# Side-chain replacements in a minibinder designed against glutamyl-tRNA amidotransferase

The starting design is a helical minibinder of 86 residues, modelled against a glutamyl-tRNA amidotransferase sequence from a Rhodobiaceae bacterium. All structures and outcomes here come from computation, and none is measured in an assay.

Target sequence: MLEDLIKEELVKSMKERDILRVSTLRMINASIKDLEISRRPSNSNQIKDEDIIQILSKMIKQRREAAVTFEKGGRKDLQDKENEEIKIIEEFMPNQLSDEETHEIVNDILNENDFKEMRDMGSAMSILKEKFSGKMNLGLASKIVKEKLEG

Starting design: SESREEIKKGAQVIVSVAKRYADDGESLDKIRPAFILPLKKLAKKLKDSGKLSKEDEKLLKEMHKKLKSSDSFEDLAEYFKDLLNQ

Backbone model:
């Protein structure tokens, strides 16, 4: 399913000689393989689309953090490379929630669960991460939750 | 502590970049300043705020020394990965 799509896109990218895209897709496949190996001992190694989306979300987060570091280190070329890889990875993510949709969902979660105080921060973020990982900018969501819980 | 959390976040970035760039054949000497400068800025920020413990100050100095002395991305990734497991 998603794994097959990524493999198809890798083959297409090799034919087009898109070097960065090939490198990025190979990293995705390597991460899927690592997860398969970690599950090998006792169970079926079936990798689900949800597993892949979590891998992609982690890869995006890591690259966003690296881009900030390279910006602070005066390396715009490396910052740009990180951002280009993010664009490639995002092609395989589900439809992304807008900032406005993120605001609405965060408000709904806080109201539905009656989260009102900073001690509720962990619970709120756990729900958002579980339900919306891969669809939501969780950095933005964290900021919104913190602002709402502080008053 | 809050300062230890920021230090560990910096280490996580270094591990991630070092692992990826080891495979790309990128020069460590070209990347090294991009690790060192943010570390120096973090150290100054924590020191100016009064939140820098003696233990964390020693840790930052050791991290800086490792960044300057390491010969390979693999060595850096291993060092900072071990640091994160503490």
């Amino acid at each position: 399913m998603l794994e097959d799509l990524i493999k198809e896109e890798l083959v297409k990218s090799m034919k087009e000689r898109d070097i960065l895209r090939v490198s990025t897709l190979r990293m995705i496949n390597a991460s899927i393989k690592d997860l398969e190996i970690s599950r090998r001992p006792s169970n079926s190694n079936q990798i689900k689309d949800e597993d892949i989306i979590q891998i992609l979300s982690k890869m995006i987060k890591q690259r966003r953090e690296a881009a900030v570091t390279f910006e602070k280190g005066g390396r715009k070329d490396l910052q740009d490379k990180e951002n280009e890889e993010i664009k490639i990875i995002e092609e395989f993510m589900p439809n992304q929630l807008s900032d406005e949709e993120t605001h609405e969902i965060v408000n709904d979660i806080l109201n539905e669960n009656d989260f009102k105080e900073m001690r509720d921060m962990g619970s709120a973020m756990s729900i958002l991460k579980e339900k919306f990982s891969g669809k939501m900018n969780l950095g933005l969501a964290s900021k919104i939750v913190k602002e709402k819980l502080e008053g | 502590s809050e300062s230890r959390e920021e230090i560990k976040k910096g280490a996580q970035v270094i591990v991630s970049v070092a692992k990826r760039y080891a495979d790309d054949g990128e020069s460590l000497d070209k990347i090294r300043p991009a690790f060192i400068l943010p570390l120096k800025k973090l150290a100054k920020k924590l020191k100016d705020s009064g939140k820098l413990s003696k233990e964390d100050e020693k840790l930052l100095k050791e991290m800086h020394k490792k960044l300057k002395s390491s010969d390979s991305f693999e060595d850096l990734a291993e060092y900072f990965k071990d640091l994160l497991n503490q």

The binder's first two helices lie across a mostly helical surface of the target. On helix 1, Val13 rests on target Glu65, Ala66 and Thr69, and Val17 on Phe70. Binder Arg20 lies against target Met27 and the like-charged Arg63, and forms salt bridges with Glu82 and Glu85. Binder Tyr21 meets target Phe70 and Leu78 and hydrogen-bonds to Glu82, while binder Asp24 pairs with target Lys81.

On helix 2, Ile31, Ala34, Leu37 and Pro38 cover target Leu78, Phe70, Gly73, Thr69 and Lys72. Binder Lys30 and Lys41 make hydrogen bonds involving backbone atoms with target Arg75 and Lys72, respectively.

Each mutant is compared with the parent sequence, the best design up to that point. Replacements are always in the binder.

## Proline 38 to alanine

Changing proline 38 to alanine improves predicted binding. The proline touches target Thr69, Lys72 and Gly73, whereas alanine retains only Lys72. Nearby, binder Ala34 gains contact with target Gly73 and Arg75. Binder Val17 takes over target Ala66 from Val13, and binder Tyr21 leaves target Leu78.

Alanine is small and restores the backbone hydrogen bond that proline cannot donate, which may let helix 2 settle more closely. This mutant becomes the parent sequence.

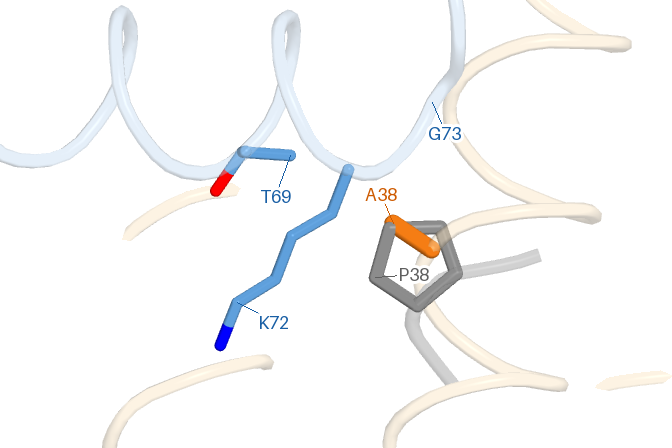
Proline 38 to alanine, with the old side chain in gray, the new one in orange and target Thr69, Lys72 and Gly73 in blue. The close-ups each come from a single predicted structure, whose polar contacts are dashed; a bond that most other predictions lack is treated as absent in the text.

## Isoleucine 31 to valine

With isoleucine 31 changed to valine, the modelled grip on the target stays about the same. Isoleucine only grazes target Phe70 and Leu78, while the shorter valine sits against Phe70. Binder Phe35 also reaches target Thr69, amid other small shifts. Either branched hydrophobic residue appears to suit this spot, and the parent sequence is retained.

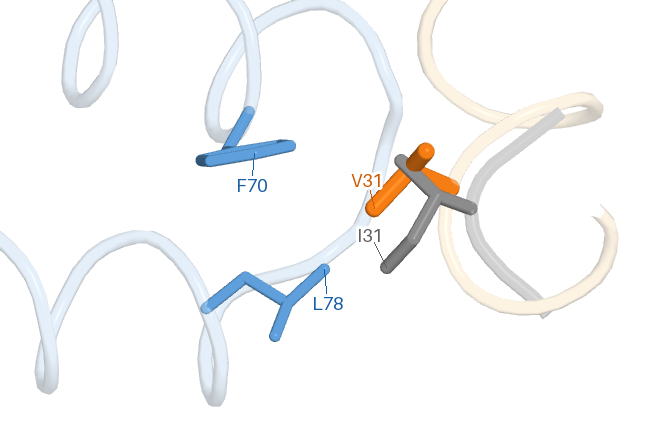
Isoleucine 31 to valine near target Phe70 and Leu78, with the old binder superposed on the new pose.

## Serine 16 to asparagine, isoleucine 31 to valine and phenylalanine 73 to leucine

Changing serine 16 to asparagine, isoleucine 31 to valine and phenylalanine 73 to leucine is expected to strengthen binding. Asparagine lies against target Gln62, which serine scarcely reaches. Val31 and Phe35 again meet target Phe70 and Thr69, and binder Val13 loses Thr69. Binder position 73, on helix 4, makes no lasting target contact with either side chain.

Valine alone made little difference, so the other replacements probably contribute, but their shares cannot be separated. All three enter the parent sequence.

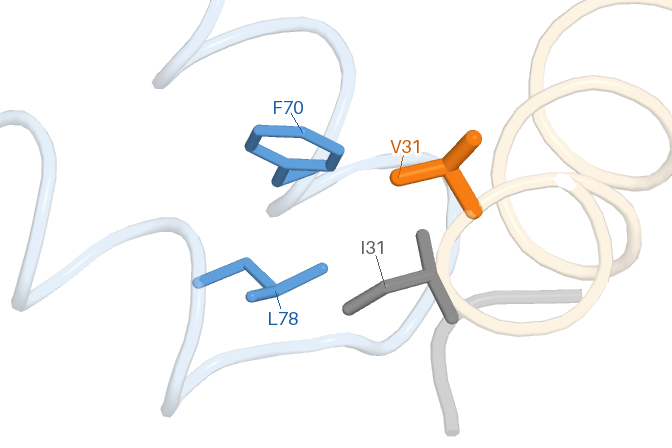
Isoleucine 31 to valine beside target Phe70 and Leu78.

## Valine 13 to asparagine and tyrosine 21 to leucine

The mutant combining valine 13 to asparagine with tyrosine 21 to leucine has far weaker predicted binding. Position 13 loses its contact with target Glu65. Leucine barely reaches target Phe70 and has no hydroxyl to bond with Glu82. Binder Asn16 shifts from target Gln62 to a hydrogen bond with Glu65, and binder Arg20 loses its salt bridge to Glu85. Either replacement could be responsible, and neither is kept.

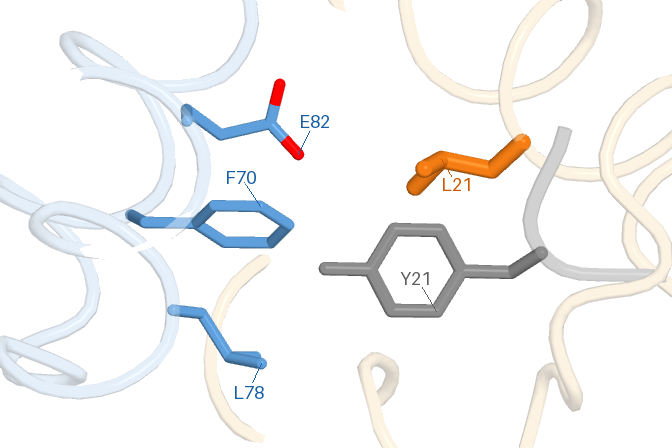
Tyrosine 21 to leucine, with target Phe70, Leu78 and Glu82.

## Alanine 34 to serine and lysine 41 to tryptophan

Changing alanine 34 to serine and lysine 41 to tryptophan greatly loosens the computed grip. Alanine nestles among target Phe70, Gly73 and Arg75, but the more polar serine keeps only Phe70. Tryptophan still lies against target Lys72, without the hydrogen bond that lysine makes to its backbone. Both losses fall near the end of the target helix, and both may matter. The pair is discarded.

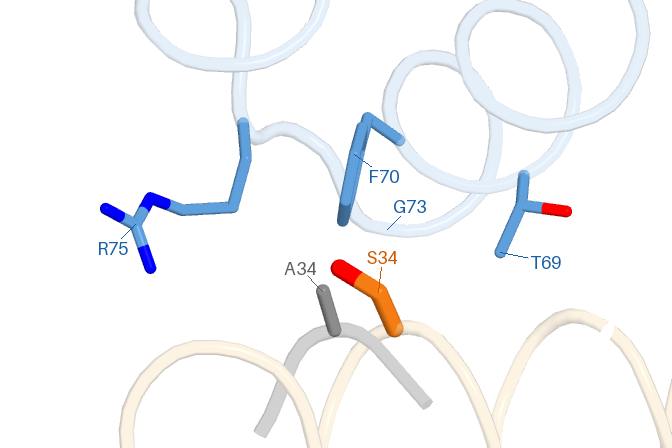
Alanine 34 to serine, with target Thr69, Phe70, Gly73 and Arg75.

## Alanine 38 to arginine

Alanine 38 to arginine is expected to make binding much weaker. Alanine lightly brushes target Thr69, Lys72 and Gly73. Arginine presses against Thr69 and hydrogen-bonds to it, and binder Lys30 gains target Leu78, but binder Ala34 loses target Gly73. The long side chain may prop helix 2 away from its close fit, at a cost the new bond does not repay. Alanine stays.

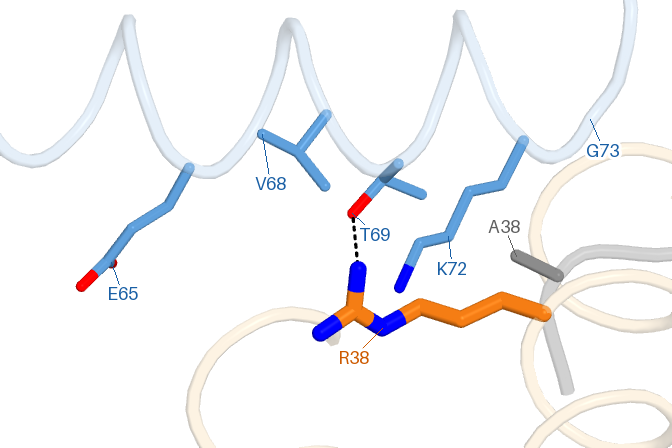
Alanine 38 to arginine, with target Glu65, Val68, Thr69, Lys72 and Gly73.

## Arginine 20 to valine and leucine 37 to glutamine

Together, arginine 20 to valine and leucine 37 to glutamine sharply reduce predicted binding. The mutant cannot be placed reliably on the target, so its contacts are unknown. Valine could not reproduce the arginine's salt bridges to target Glu82 and Glu85, and glutamine puts a polar group where leucine covers target Gly73. The lost charge is a plausible cause, though this pair does not isolate it. Neither replacement is kept.

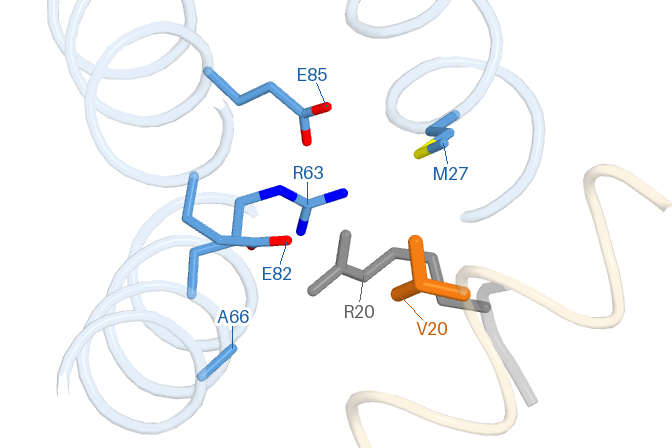
Arginine 20 to valine, superposed on the earlier design's pose, with target Met27, Arg63, Ala66, Glu82 and Glu85.

## Valine 17 to tyrosine

Changing valine 17 to tyrosine leaves the modelled grip far weaker, with no dependable binding pose. Valine fits against target Ala66 and Phe70 in the middle of the interface. A large aromatic ring probably has too little room between the helices, and valine is retained.

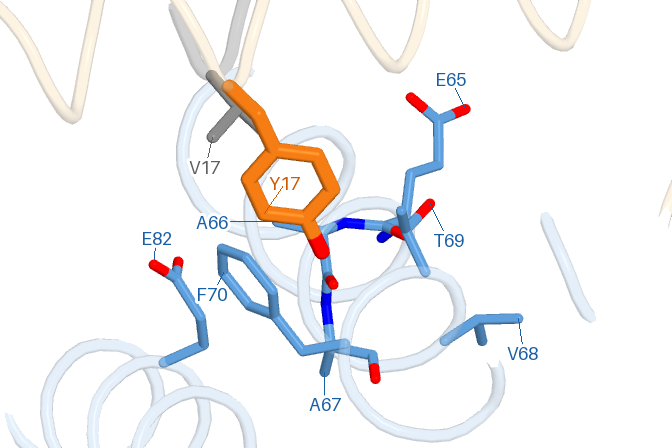
Valine 17 to tyrosine, superposed on the earlier design's pose, with target Glu65 through Phe70 and Glu82.

## Arginine 20 to alanine

Arginine 20 to alanine is expected to weaken binding greatly, and again no pose is trustworthy. Alanine can neither reach along target Met27 and Arg63 nor pair with Glu82 and Glu85. Losing the arginine is therefore costly by itself, which suggests that its reach and salt bridges outweigh any repulsion from Arg63. The parent sequence stands.

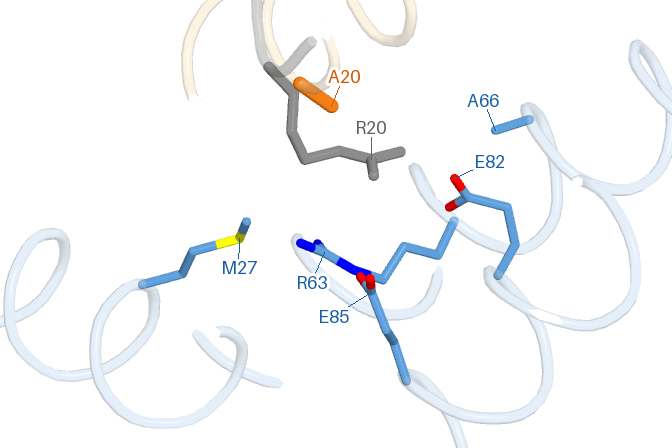
Arginine 20 to alanine, superposed on the earlier design's pose, with target Met27, Arg63, Ala66, Glu82 and Glu85.

## Aspartate 24 to glutamate, leucine 37 to phenylalanine and lysine 41 to tyrosine

Combining aspartate 24 to glutamate, leucine 37 to phenylalanine and lysine 41 to tyrosine reduces predicted binding. Aspartate only grazes target Met27 in the parent sequence. Glutamate lies against it and pairs with Lys81, but also approaches the like-charged Glu85. Phenylalanine covers target Lys72 as well as Gly73, while tyrosine gives up the hydrogen bond to the Lys72 backbone. Binder Ala34 loses target Gly73.

Charge repulsion, added bulk and the missing bond could each contribute. None of these replacements is adopted.

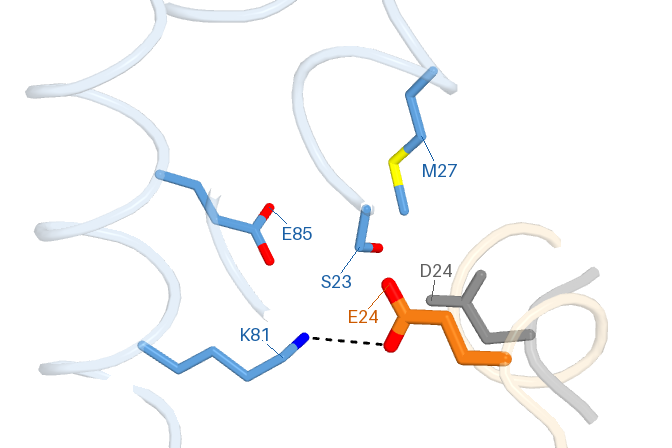
Aspartate 24 to glutamate, with target Ser23, Met27, Lys81 and Glu85.

## Aspartate 24 to glutamine and leucine 59 to methionine

Changing aspartate 24 to glutamine and leucine 59 to methionine tightens the computed grip. Glutamine just reaches target Lys81 as well as Met27, and binder Ala38 now rests on target Lys72. Position 59, on helix 3, has no persistent target contact before or after.

A neutral amide may sit more comfortably near the target's glutamates, but the contacts do not clearly explain the gain or assign it to either replacement. Both join the parent sequence.

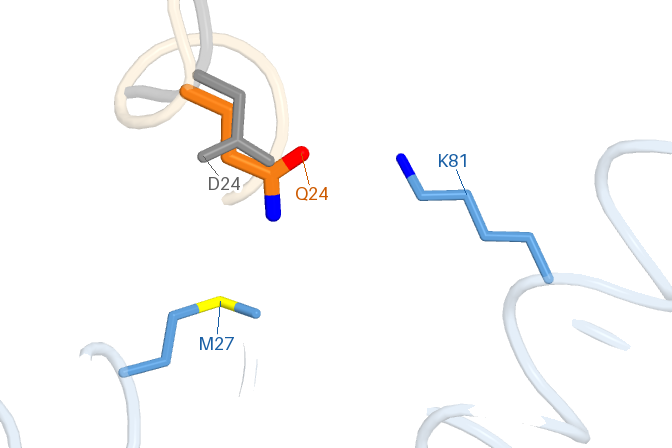
Aspartate 24 to glutamine, with target Met27 and Lys81.

## Tyrosine 21 to leucine

Tyrosine 21 to leucine, now on its own, is expected to make binding much weaker. Tyrosine lays its ring against target Phe70 and hydrogen-bonds to Glu82, whereas leucine holds no steady contact. Hydrophobicity alone appears insufficient here, and this replacement could account for the earlier loss when it accompanied Asn13. Tyrosine stays.

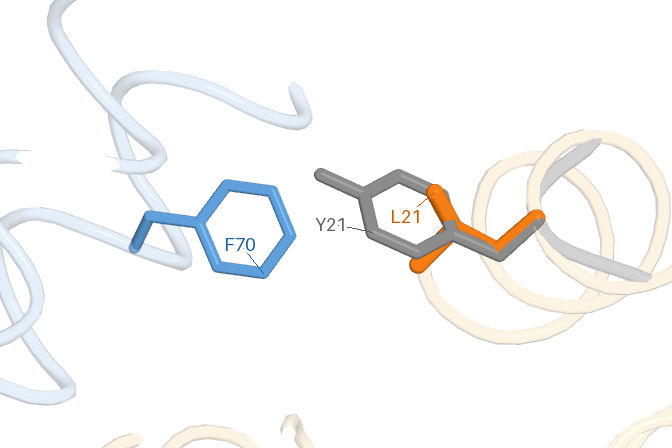
Tyrosine 21 to leucine beside target Phe70, with the old binder superposed on the new pose.

## Alanine 38 to glutamate

Alanine 38 to glutamate greatly reduces predicted binding. Where alanine simply rests on target Lys72, glutamate forms a salt bridge with it and touches Thr69. Binder Gln24 also gains a hydrogen bond to target Lys81. However, binder Ala34 loses target Gly73 and Arg75.

Long side chains of either charge thus displace Ala34 from Gly73, suggesting that size is the difficulty at position 38. The replacement is discarded.

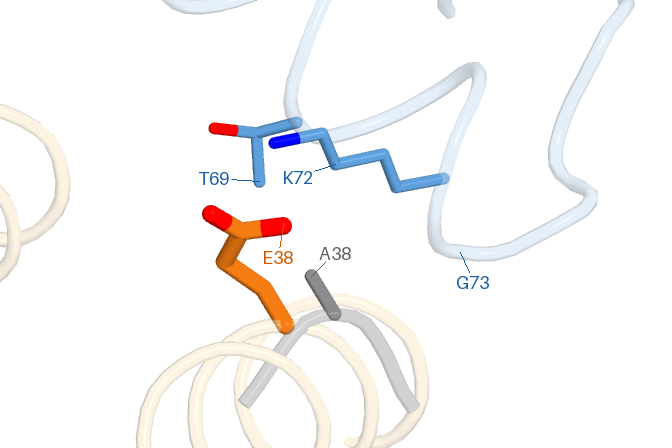
Alanine 38 to glutamate, with target Thr69, Lys72 and Gly73.

## Valine 13 to asparagine and alanine 34 to glutamine

With valine 13 changed to asparagine and alanine 34 to glutamine, the modelled grip is much looser. Asparagine leaves target Glu65 and only skims Thr69. Glutamine keeps target Phe70 and bonds to the Thr69 backbone, but lacks alanine's contacts with Gly73 and Arg75. Binder Val17 and Val31 lose target Ala66 and Phe70, respectively, while binder Tyr21 and Gln24 engage target Lys81.

Crowding at position 34 may shift the interface, although Asn13 could share the blame. Neither is carried forward.

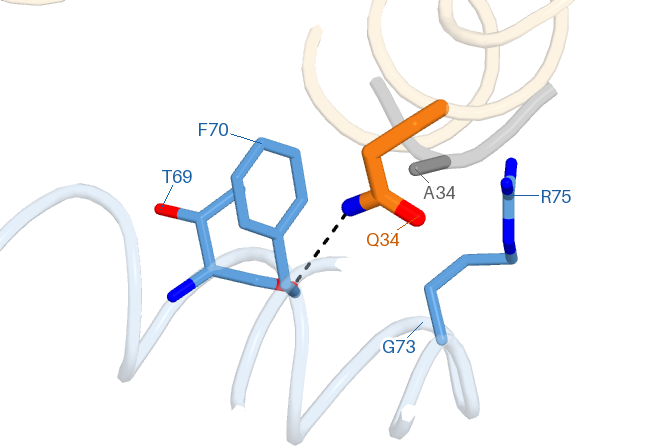
Alanine 34 to glutamine, with target Thr69, Phe70, Gly73 and Arg75.

## Valine 13 to threonine and leucine 37 to lysine

Valine 13 to threonine with leucine 37 to lysine is expected to leave binding about as strong as before. Threonine, shaped much like valine, keeps the contact with target Glu65. Lysine still covers target Gly73, perhaps using its hydrocarbon stem as leucine's substitute. The parent sequence is unchanged.

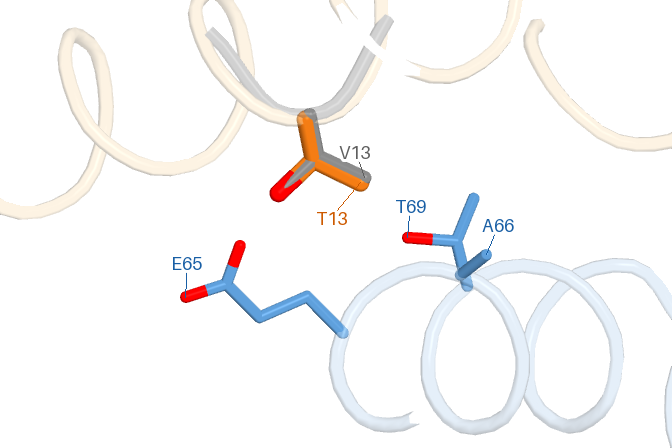
Valine 13 to threonine, with target Glu65, Ala66 and Thr69.

## Lysine 9 to glutamine and leucine 37 to lysine

Changing lysine 9 to glutamine and leucine 37 to lysine does essentially nothing to predicted binding. Lys9, on helix 1, only brushes target Glu65, and glutamine makes no lasting contact. Lys37 again preserves the contact with target Gly73. Both positions appear tolerant of these side chains, but neither replacement is adopted.

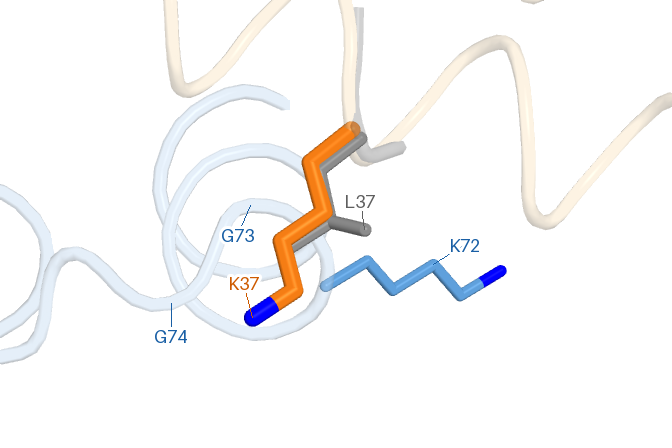
Leucine 37 to lysine, with target Lys72, Gly73 and Gly74.

## Lysine 9 to glutamine and valine 15 to lysine

After lysine 9 to glutamine and valine 15 to lysine, the computed grip is much as it was. Glutamine here turns a marginal contact with target Glu65 into a hydrogen bond, while position 15 stays off the target. Binder Val17 gains target Phe70, and binder Arg20 loses target Met27. An exposed hydrogen bond competes with water and may add little. The parent sequence stands.

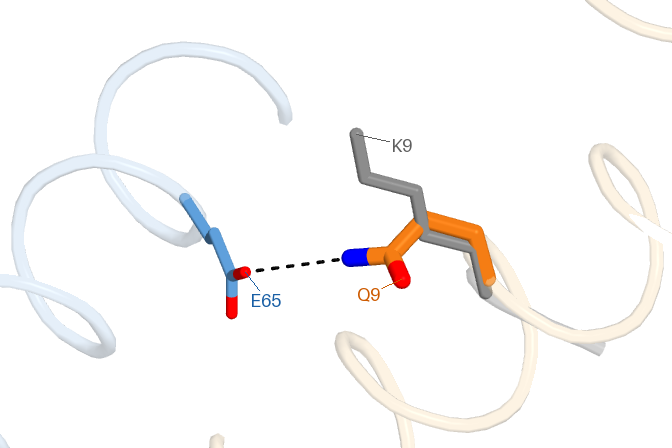
Lysine 9 to glutamine beside target Glu65.

## Valine 13 to threonine

Valine 13 to threonine alone is expected neither to strengthen nor to weaken binding appreciably. Both side chains rest on target Glu65, suggesting that a compact branched shape suffices with or without a hydroxyl. Valine is retained.

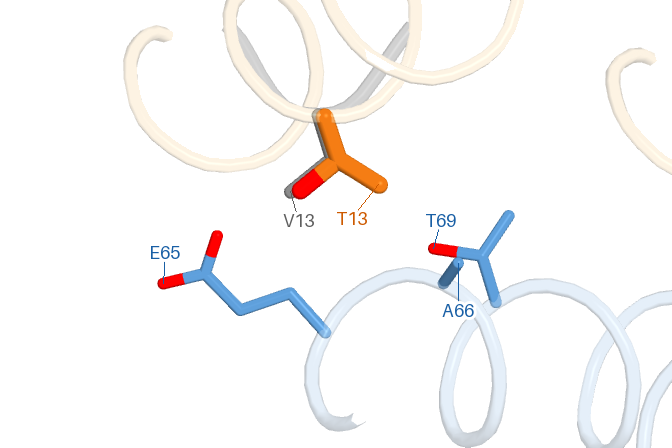
Valine 13 to threonine, with target Glu65, Ala66 and Thr69.

## Lysine 9 to glutamine and asparagine 85 to alanine

Lysine 9 to glutamine with asparagine 85 to alanine has little effect on predicted binding. The faint contact with target Glu65 disappears, and binder position 85, on helix 4, stays clear of the target in both forms. The hydrogen bond seen earlier from Gln9 does not recur, consistent with a peripheral role. Neither replacement is kept.

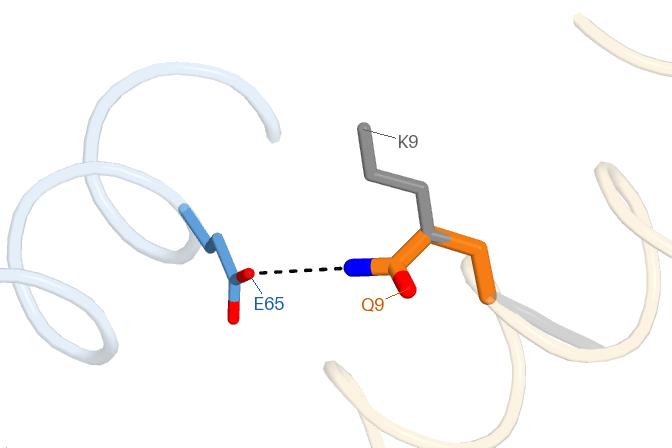
Lysine 9 to glutamine beside target Glu65.

## The final design and what the target favors

The best design is the parent sequence established by aspartate 24 to glutamine and leucine 59 to methionine. It also carries Asn16, Val31, Ala38 and Leu73. Its predicted binding is far better than that of the starting design, and its interface is modelled with confidence.

Final design: SESREEIKKGAQVIVNVAKRYADQGESLDKVRPAFILALKKLAKKLKDSGKLSKEDEKMLKEMHKKLKSSDSLEDLAEYFKDLLNQ

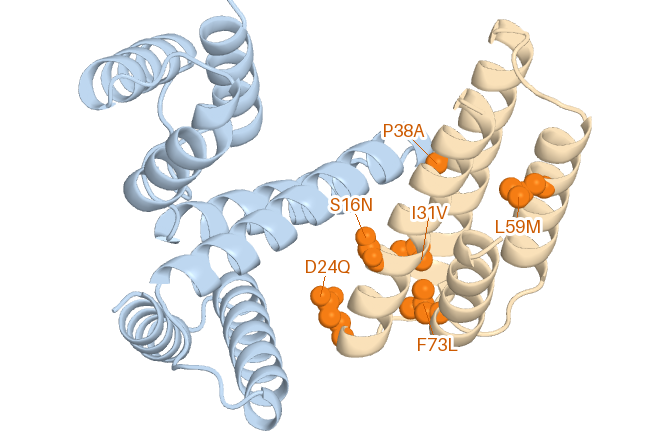
The final complex, with the target in pale blue, the binder in pale orange and side chains that differ from the start as orange spheres.

On helix 1, the predictions favor arginine at position 20, reaching target Glu82 and Glu85, and tyrosine at 21, spanning target Phe70 and Glu82. Position 17 suits a compact hydrophobic residue against target Ala66, and position 13 accepts valine or threonine against target Glu65. Asn16 and Gln24 belong to improved designs, but their individual value is unresolved.

On helix 2, the predictions favor alanine at 38, where the binder passes close to target Lys72 and Gly73. With less certainty, since these positions changed only in combinations, they favor alanine at 34 and a lysine at 41 that bonds to the target's Lys72 backbone. Position 31 accepts valine or isoleucine beside target Phe70, and position 37 accepts leucine or lysine over target Gly73.

The replacements to avoid, according to these predictions, are those that shorten Arg20, exchange Tyr21 for leucine, or add bulk at 17 or 38, and probably at 34. A new hydrogen bond or salt bridge does not appear to compensate for disturbing the close fit around target Phe70 and Gly73.